Client: The target is UPF0235 protein DMENIID0002_01370: MQYMSKIFNYNPNKKLAIIALKVKANAKTNKIGEFVIINNQYHLKLSIKAVPKDGKANDAIVNFLSKEWKICKNNFEIILGHTNILKLLAIKNIELDYLNLHLKHYIHKIEV

The starting nanobody, numbered sequentially rather than by an antibody scheme, is: QWQLVESGGGLVQAGGSLRLSCTASGFTLSGHNAGWYRQTAGNEREWVAFILRDGSPFYADSVKGRFTISRDNAKNTVYLQMNSLKPEDTAVYYCAAKPRGSSSRGSDLDYWGQGTPVTVSS

Here is the predicted structure of the unmutated complex.
């Protein structure tokens, strides 16, 4: 919990998480990479096959993460960075422990 | 024509305070998410603070407890109150907002201001 609080923002009263992403659109595959530090902030690296045009990459991000984390698509919102490789992703109605269960997989590789 | 105009930057001694303002024209900020980024030379823009439509604020770890984001819907303005400033806070600060749209993925571009420089001297 406290360890993960340096990696993403969580508001327990609103059950709302904010995750920074670094997105590579037009990739060969959809893939969740590892967390990386950019300017002292953690960003989850994400590769998306969709082209970065007319919101297609952003739609693909939501669709892919919804499937990977088994979180309803309507709970996701890209709140800033719609046309930028650095994005902020909001996840509504999410329990911290559930989200940590998924995100922990992307951290331990960085430390090794 | 949608625009965001930042103001309130300047030179300040370490430990000092500044309040940045971001005023929208051509659209109403009250229904939109808005935030602040900052950028130093040679680096990508770094997220600083963000305020959701419902007023929920979020902060980068490096500024928690020192910075406060707020909005004034009557003035169509988002503020960033920066206290206990440090030399590492030196950057050009940009306001960003998503124009109101039907989806998080839409074709709408994030709107950015021109930036307001902040220099914190030791």

Consultant: All structures and binding effects here come from computed models of the complex, not from measurements.

Client: What happens with A96R and R105K in the binder's CDR3?

Consultant: Ala96 only grazes the target's Leu80, while Arg105 lies against the target's Asp59 in a salt bridge. The pair is predicted to impair binding and is dropped. No reliable pose emerges, so the new contacts are unknown. A charge beside greasy Leu80 or a weakened salt bridge could be responsible.

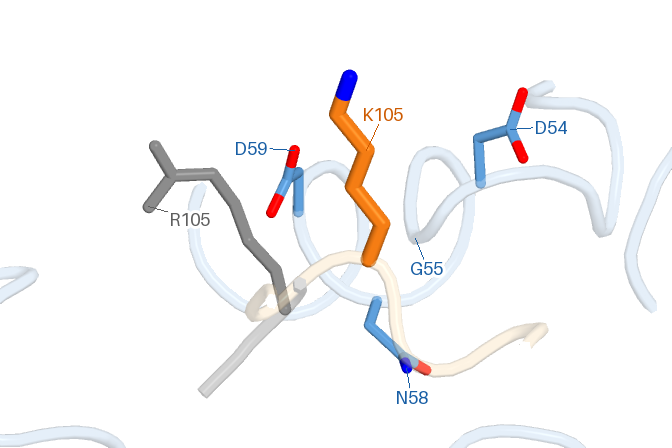
R105K laid onto the earlier pose, with the old side chain gray, the new one orange, and target Asp54, Gly55, Asn58 and Asp59 blue. Throughout, dashed lines are the polar contacts of just the one model drawn; some don't hold up in repeat predictions, and the text doesn't count them.

Client: What about A96Y alone, enlarging that alanine beside the target's Leu80?

Consultant: Predicted affinity is essentially unchanged, so the starting design stays. Tyr96 rests on Leu80 and hydrogen-bonds to the backbone of target Gly81, but the binder's Asp110 loses those same contacts, and its Leu109 leaves target Thr83. The gains and losses seem to cancel.

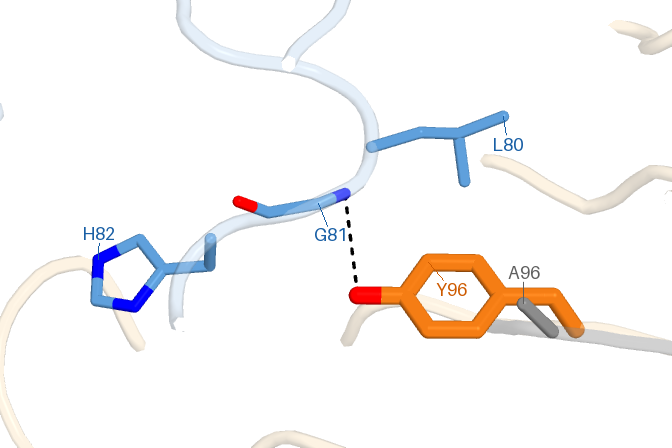
A96Y beside target Leu80, Gly81 and His82.

Client: And L52Q with F58L, in CDR2?

Consultant: Leu52 sits against the target's Leu16 and Ile79, and Phe58 against its Asn11, Leu16 and Ile18. This design is a poorer predicted binder and is set aside. Its pose is uncertain, but making one residue polar and the other smaller probably covers these largely hydrophobic strand residues less well.

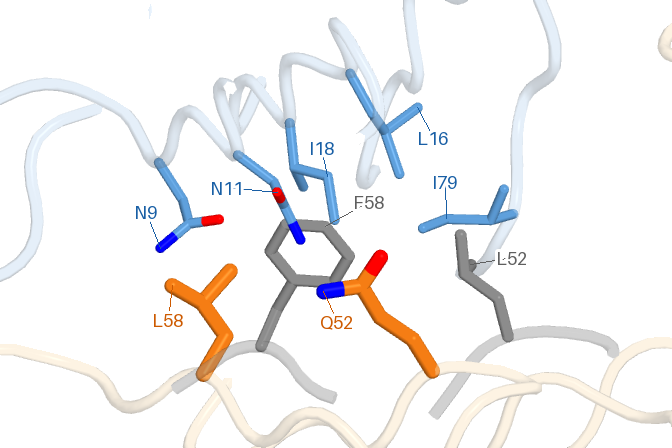
L52Q and F58L with target Asn9, Asn11, Leu16, Ile18 and Ile79.

Client: Phe50 in CDR2 contacts the target's Ile79 and Leu80. How does F50D fare?

Consultant: The change is computed to be unfavorable and is not kept. There is no dependable pose to inspect, though a carboxylate would likely pay a price for shedding water against two hydrocarbon side chains.

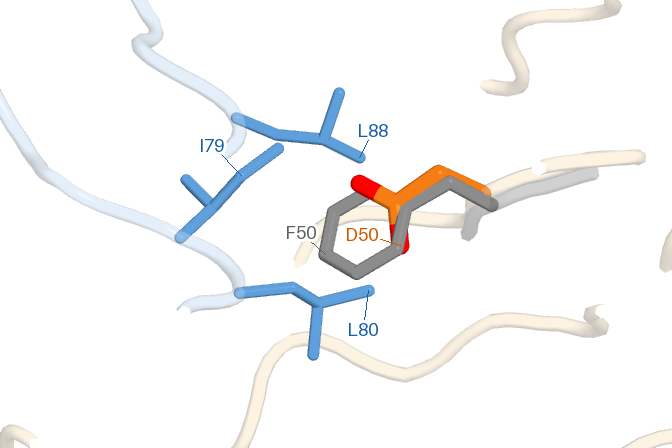
F50D near target Ile79, Leu80 and Leu88.

Client: Suppose that position takes F50L, together with G106M in CDR3, where the glycine just brushes target Asp54 and Gly55.

Consultant: Predicted affinity rises sharply, making this the best design so far, and both changes carry forward. Leu50 settles on target Leu88, and Met106 forms a backbone-to-backbone hydrogen bond with Gly55. The binder's Lys98 also reaches target Leu80 and its Asp108 hydrogen-bonds to target Asn58, although Arg105 loses its salt bridge. A smaller hydrophobic residue may let the surfaces seat differently, but either change could be behind the gain.

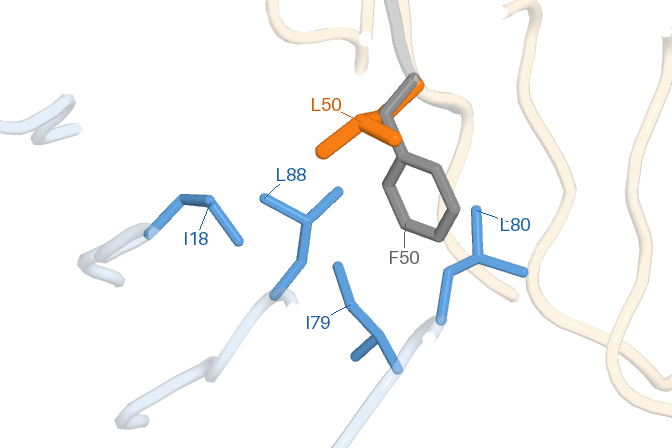
F50L among target Ile18, Ile79, Leu80 and Leu88.

Client: On that design, what do S56W and S107P do?

Consultant: Ser56 in CDR2 touches and hydrogen-bonds to the target's Lys14, and Ser107 in CDR3 skims its Asp54, Gly55 and Asn58. The design is predicted to bind much worse, so neither change stays. Trp56 lies against target Asn11 and Lys14 without the hydrogen bond, Pro107 finds no lasting contact, and the binder's Asn33 loses target Glu77 and Ile79. Bulk at 56 may shift the binder, and proline may constrain CDR3.

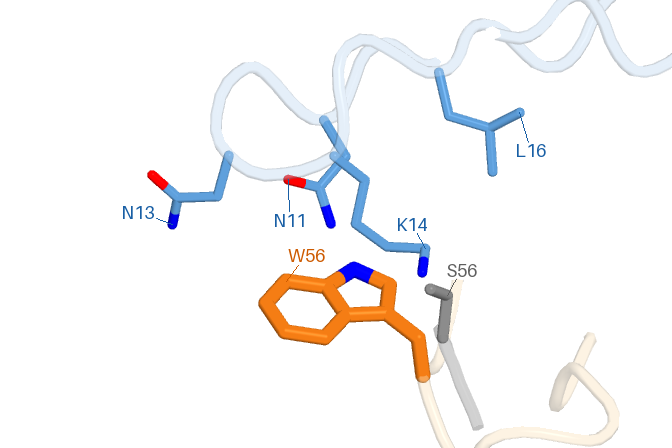
S56W with target Asn11, Asn13, Lys14 and Leu16.

Client: How about R105S and D110V in CDR3?

Consultant: Arg105 now hardly reaches the target's Asp54. Asp110 rests on its Leu80 and Gly81, hydrogen-bonding to the Gly81 backbone. The pair is predicted to improve binding, and both join the best design so far. Ser105 and Val110 only graze those same neighbors, while the binder's Tyr37 and Ser56 lose packing on target Leu80 and Lys14, respectively. The contacts do not explain the gain; perhaps removing two charges without salt-bridge partners lowers the cost of displacing water.

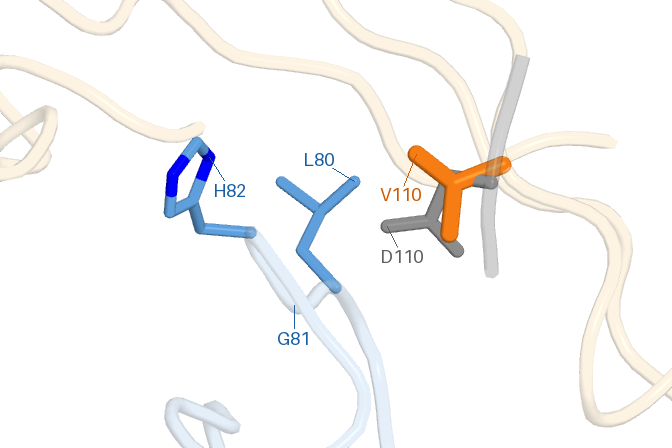
D110V beside target Leu80, Gly81 and His82.

Client: The binder's Ser56 still hydrogen-bonds to target Lys14. What does S56F do by itself?

Consultant: Predicted affinity falls steeply, and serine stays. Phe56 leans on target Asn11 and Lys14, but the hydrogen bond is gone and the binder's Leu52 comes off target Leu16. This loop of the target seems to suit a small polar neighbor better than a ring.

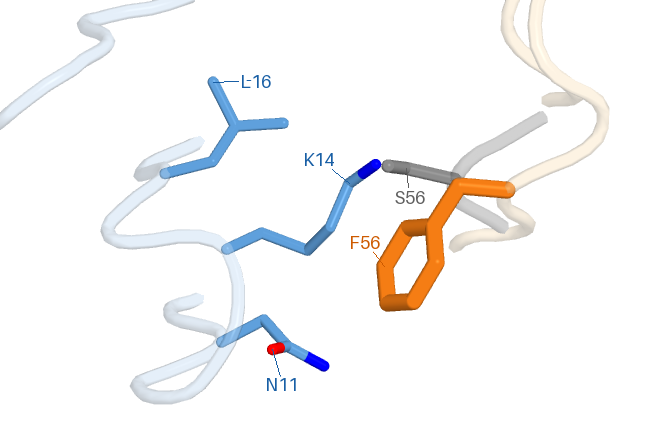
S56F with target Asn11, Lys14 and Leu16.

Client: What of R53F with F58W, both in CDR2?

Consultant: Arg53 forms a salt bridge with the target's Glu77, and Phe58 covers its Asn9, Asn11, Leu16 and Ile18. Together the changes are computed to be strongly unfavorable and are discarded. Phe53 has no stable partner. Trp58 keeps the old contacts and adds target Tyr10, but the binder's Leu52 again loses Leu16. The missing salt bridge, crowding by the larger ring, or both may be responsible.

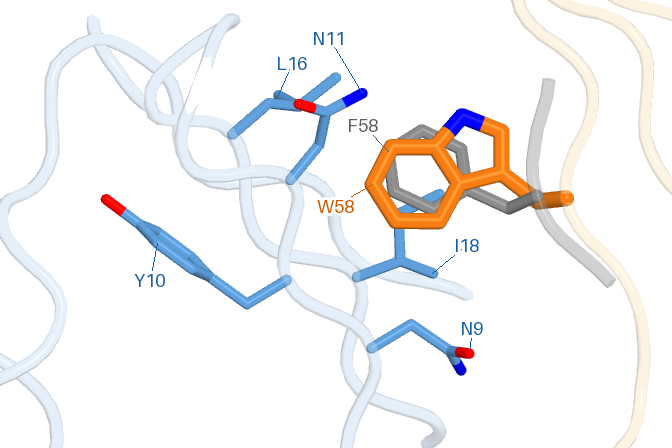
F58W against target Asn9, Tyr10, Asn11, Leu16 and Ile18.

Client: Ala34 in CDR1 is only just in reach of target Leu80. Does A34L matter?

Consultant: It is predicted to bind about as well, and alanine is retained. Leu34 still only grazes Leu80, so the extra carbons apparently add little. Elsewhere, the binder's Asp108 trades a hydrogen bond to the target's Gly55 backbone for a salt bridge with target Lys87.

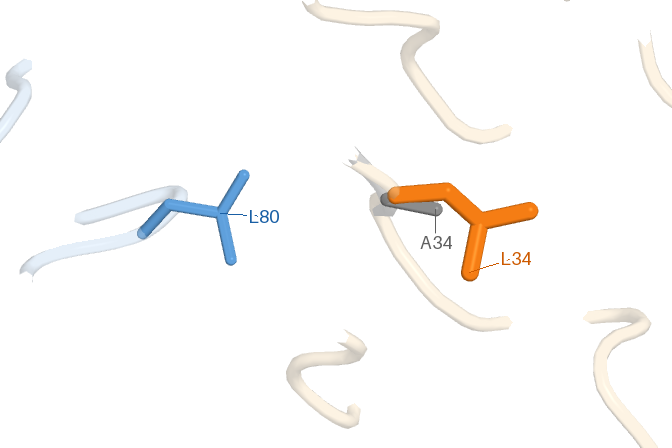
A34L near target Leu80.

Client: And F58V, replacing the ring that spans target Asn9, Asn11, Leu16 and Ile18?

Consultant: That gives a poorer predicted binder, so phenylalanine remains. Val58 holds Asn9 and Ile18 but loses Asn11 and Leu16, and the binder's Leu52 leaves target Ile79. New polar contacts elsewhere do not compensate. Valine is probably too short to span this patch.

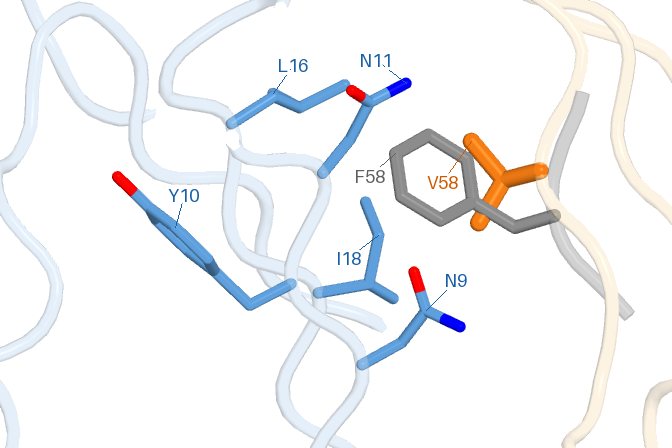
F58V with target Asn9, Tyr10, Asn11, Leu16 and Ile18.

Client: What does K98W do in CDR3?

Consultant: Lys98 lies along the target strand at Ile78, Ile79 and Leu80. The change is predicted to impair binding severely and is left out. Trp98 keeps only Ile79, and the binder's Asn33, Glu44 and Trp47 lose packing on target Ile79, Leu86 and Gln41, respectively. Lysine's slim, flexible hydrocarbon stem likely follows the strand in a way a rigid indole cannot.

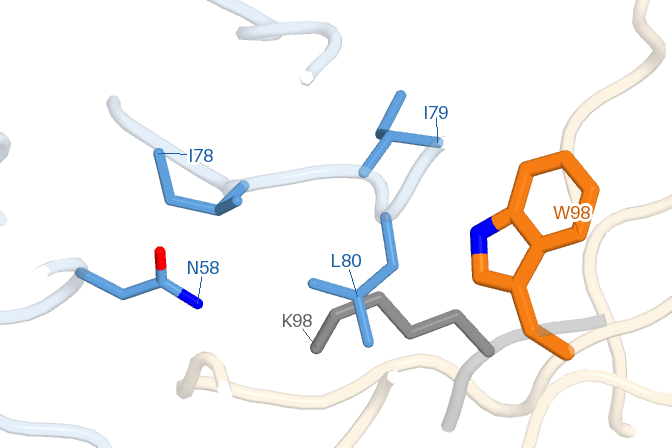
K98W with target Asn58, Ile78, Ile79 and Leu80.

Client: Arg100 in CDR3 makes a salt bridge with target Glu77. What follows from R100G?

Consultant: Predicted affinity rises, and Gly100 becomes part of the best design so far. It scarcely contacts Glu77, but the backbone of neighboring Gly101 now hydrogen-bonds to that residue. The binder's Asp108 also exchanges its bond to target Gly55 for a salt bridge with target Lys87. Glycine's flexibility may let the loop bring its backbone up to the carboxylate.

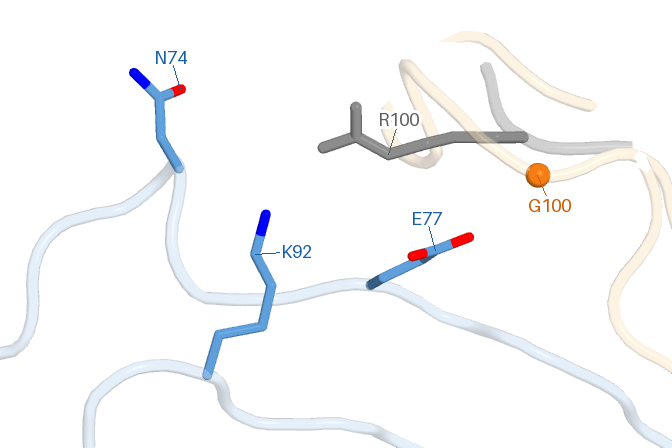
R100G near target Asn74, Glu77 and Lys92.

Client: What about S105N, where the binder's serine now has no consistent contact?

Consultant: The change is computed to be roughly neutral, so Ser105 stays. Asn105 touches the target's Val62 and hydrogen-bonds to the backbone of its Phe76 and Ile78. Meanwhile the binder's Asp108 gives up target Lys87 for the backbone of target Asp54 and Gly55. The new hydrogen bonds may merely repay the lost salt bridge and lost bonds to water.

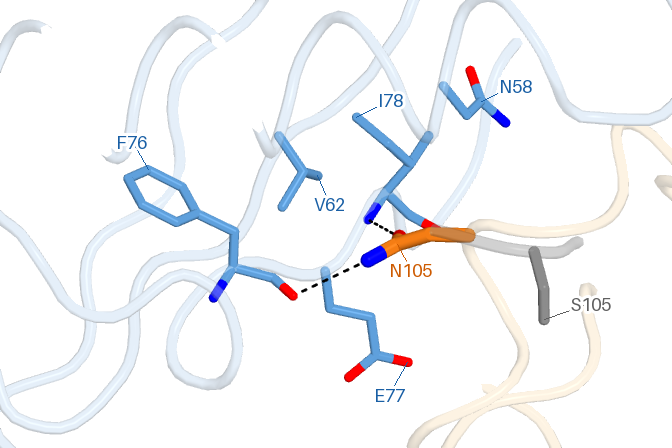
S105N, with the old binder laid onto the new pose, near target Asn58, Val62, Phe76, Glu77 and Ile78.

Client: How do L50F and S104A compare?

Consultant: Leu50 rests on target Leu88, and Ser104 in CDR3 has no regular partner. This is a far poorer predicted binder, and both changes are dropped. Phe50 touches target Ile18, Ile79, Leu80 and Leu88, yet the binder's Glu44 loses target Leu86 and its Leu52 loses target Leu16. Ala104 remains unengaged. The ring may prop the surfaces apart, which fits the earlier design containing F50L, although neither comparison isolates position 50.

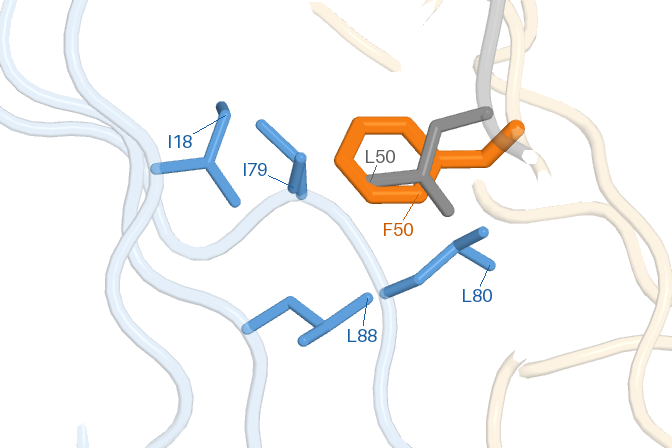
L50F among target Ile18, Ile79, Leu80 and Leu88.

Client: And N33D in CDR1 with A97I in CDR3?

Consultant: Asn33 hydrogen-bonds to the target's Glu77 and contacts its Ile79, while Ala97 brushes its Leu80. Predicted affinity falls a long way, so neither is adopted. Asp33 puts a negative charge close to Glu77, Ile97 makes no persistent contact, and the binder's Glu44 loses target Asn39 and Leu86. Repulsion is a plausible cause, though the isoleucine may contribute.

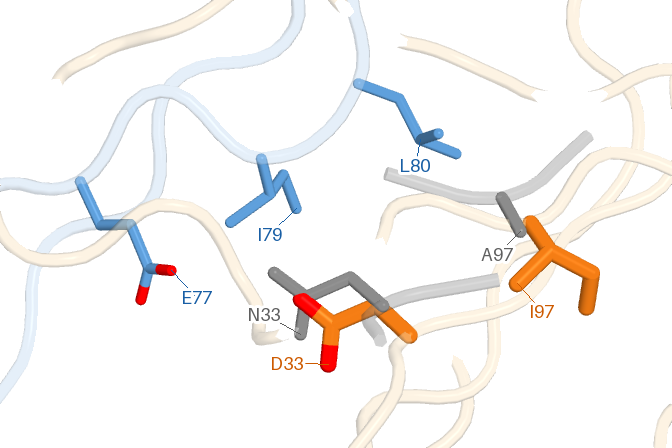
N33D and A97I with target Glu77, Ile79 and Leu80.

Client: What happens with G35W in CDR1 plus S56Y?

Consultant: Gly35 lightly touches the target's Leu80, and Ser56 now only skims its Lys14 and Leu16. The design is predicted to bind far worse and is set aside. Without a trustworthy pose, no new contacts can be named. The result agrees with the other aromatic residues at 56, but tryptophan may also lack room where glycine sits.

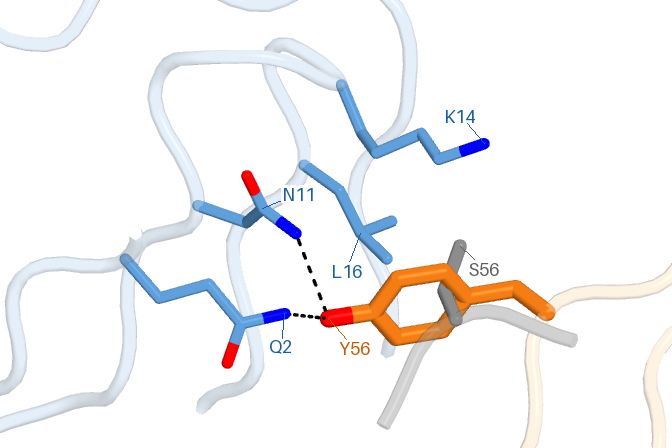
S56Y near target Gln2, Asn11, Lys14 and Leu16.

Client: Consider F58L with A97W. Phe58 still covers the target's Asn9, Asn11, Leu16 and Ile18, and Ala97 grazes its Leu80.

Consultant: The combination is computed to be highly unfavorable and is not carried forward. Leu58 keeps Leu16 and Ile18 but loses both asparagines, and Trp97 makes only marginal contact with Leu80. Reduced coverage at 58 would match the valine result, with the bulk at 97 possibly adding to the cost.

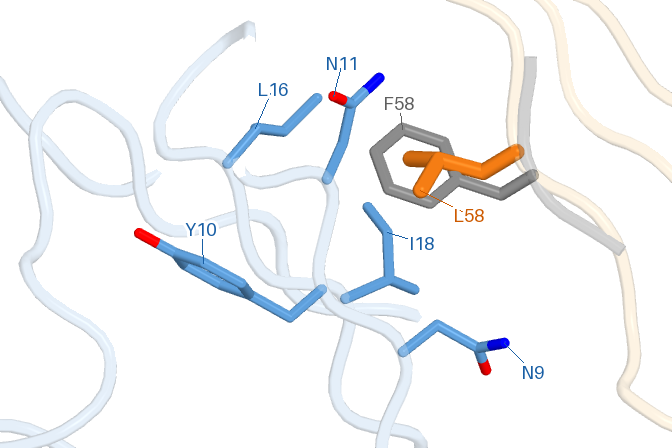
F58L with target Asn9, Tyr10, Asn11, Leu16 and Ile18.

Client: How do S103Y and D108Q fare in CDR3?

Consultant: Ser103 has no settled contact. Asp108 hydrogen-bonds to the target's Asn58, touches its Asn84 and forms a salt bridge with its Lys87. The pair is predicted to impair binding and is dropped. Tyr103 reaches target Asp59 and Val62, but Gln108 holds none of the aspartate's partners. The added packing probably cannot replace that polar network.

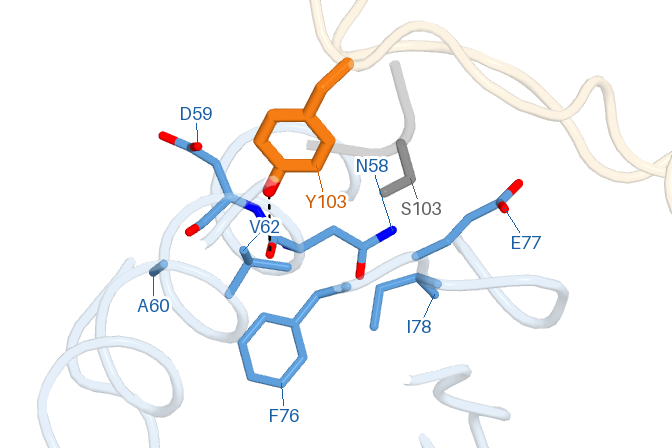
S103Y near target Asn58, Asp59, Val62 and Phe76.

Client: Which design comes out best overall?

Consultant: The one carrying F50L, R100G, R105S, G106M and D110V. It has a confidently modelled interface and is predicted to bind far better than the start: QWQLVESGGGLVQAGGSLRLSCTASGFTLSGHNAGWYRQTAGNEREWVALILRDGSPFYADSVKGRFTISRDNAKNTVYLQMNSLKPEDTAVYYCAAKPGGSSSSMSDLVYWGQGTPVTVSS

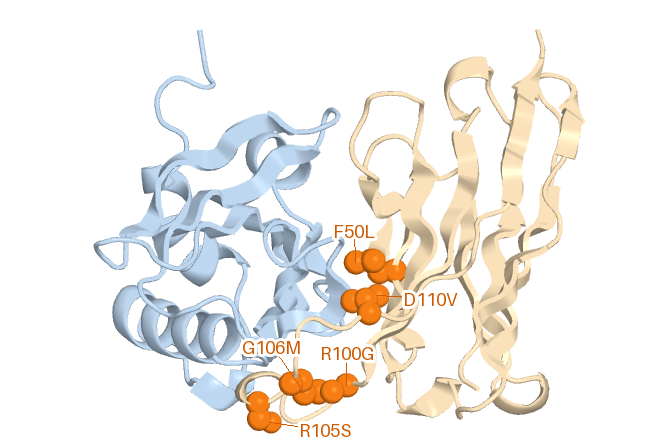
The whole final complex, with the target pale blue, the binder pale orange and the side chains that differ from the start as orange spheres.

Client: So what does this target want from a binder?

Consultant: The predictions favor well-sized hydrophobic side chains over the target's strands. The binder's Phe58 spans target Asn9, Asn11, Leu16 and Ile18, its Leu52 bridges target Leu16 and Ile79, and its Leu50 meets target Leu88. The stem of Lys98 follows target Ile79 and Leu80. The framework takes part too, with Trp47 on target Asn9, Gln41 and Leu88, Glu44 on target Asn39 and Leu86, and Arg45 and Trp112 on target His82.

Around that core, the models favor neutral hydrogen-bond donors for target Glu77, supplied by Asn33 and the Gly101 backbone next to a flexible Gly100. They also favor an acidic residue at binder position 108, facing target Asn58 and Lys87. Met106, whose backbone bonds to target Gly55, is supported only together with Leu50, and Ser105 and Val110 likewise enter as a pair.

The predictions argue against an aromatic residue at binder position 56, tryptophan at 98, a shorter side chain at 58 and a negative charge at 50, and less directly against aspartate at 33 and phenylalanine at 50. They favor side chains that fit without disturbing their neighbors, since extra contacts from a larger residue often come with losses elsewhere.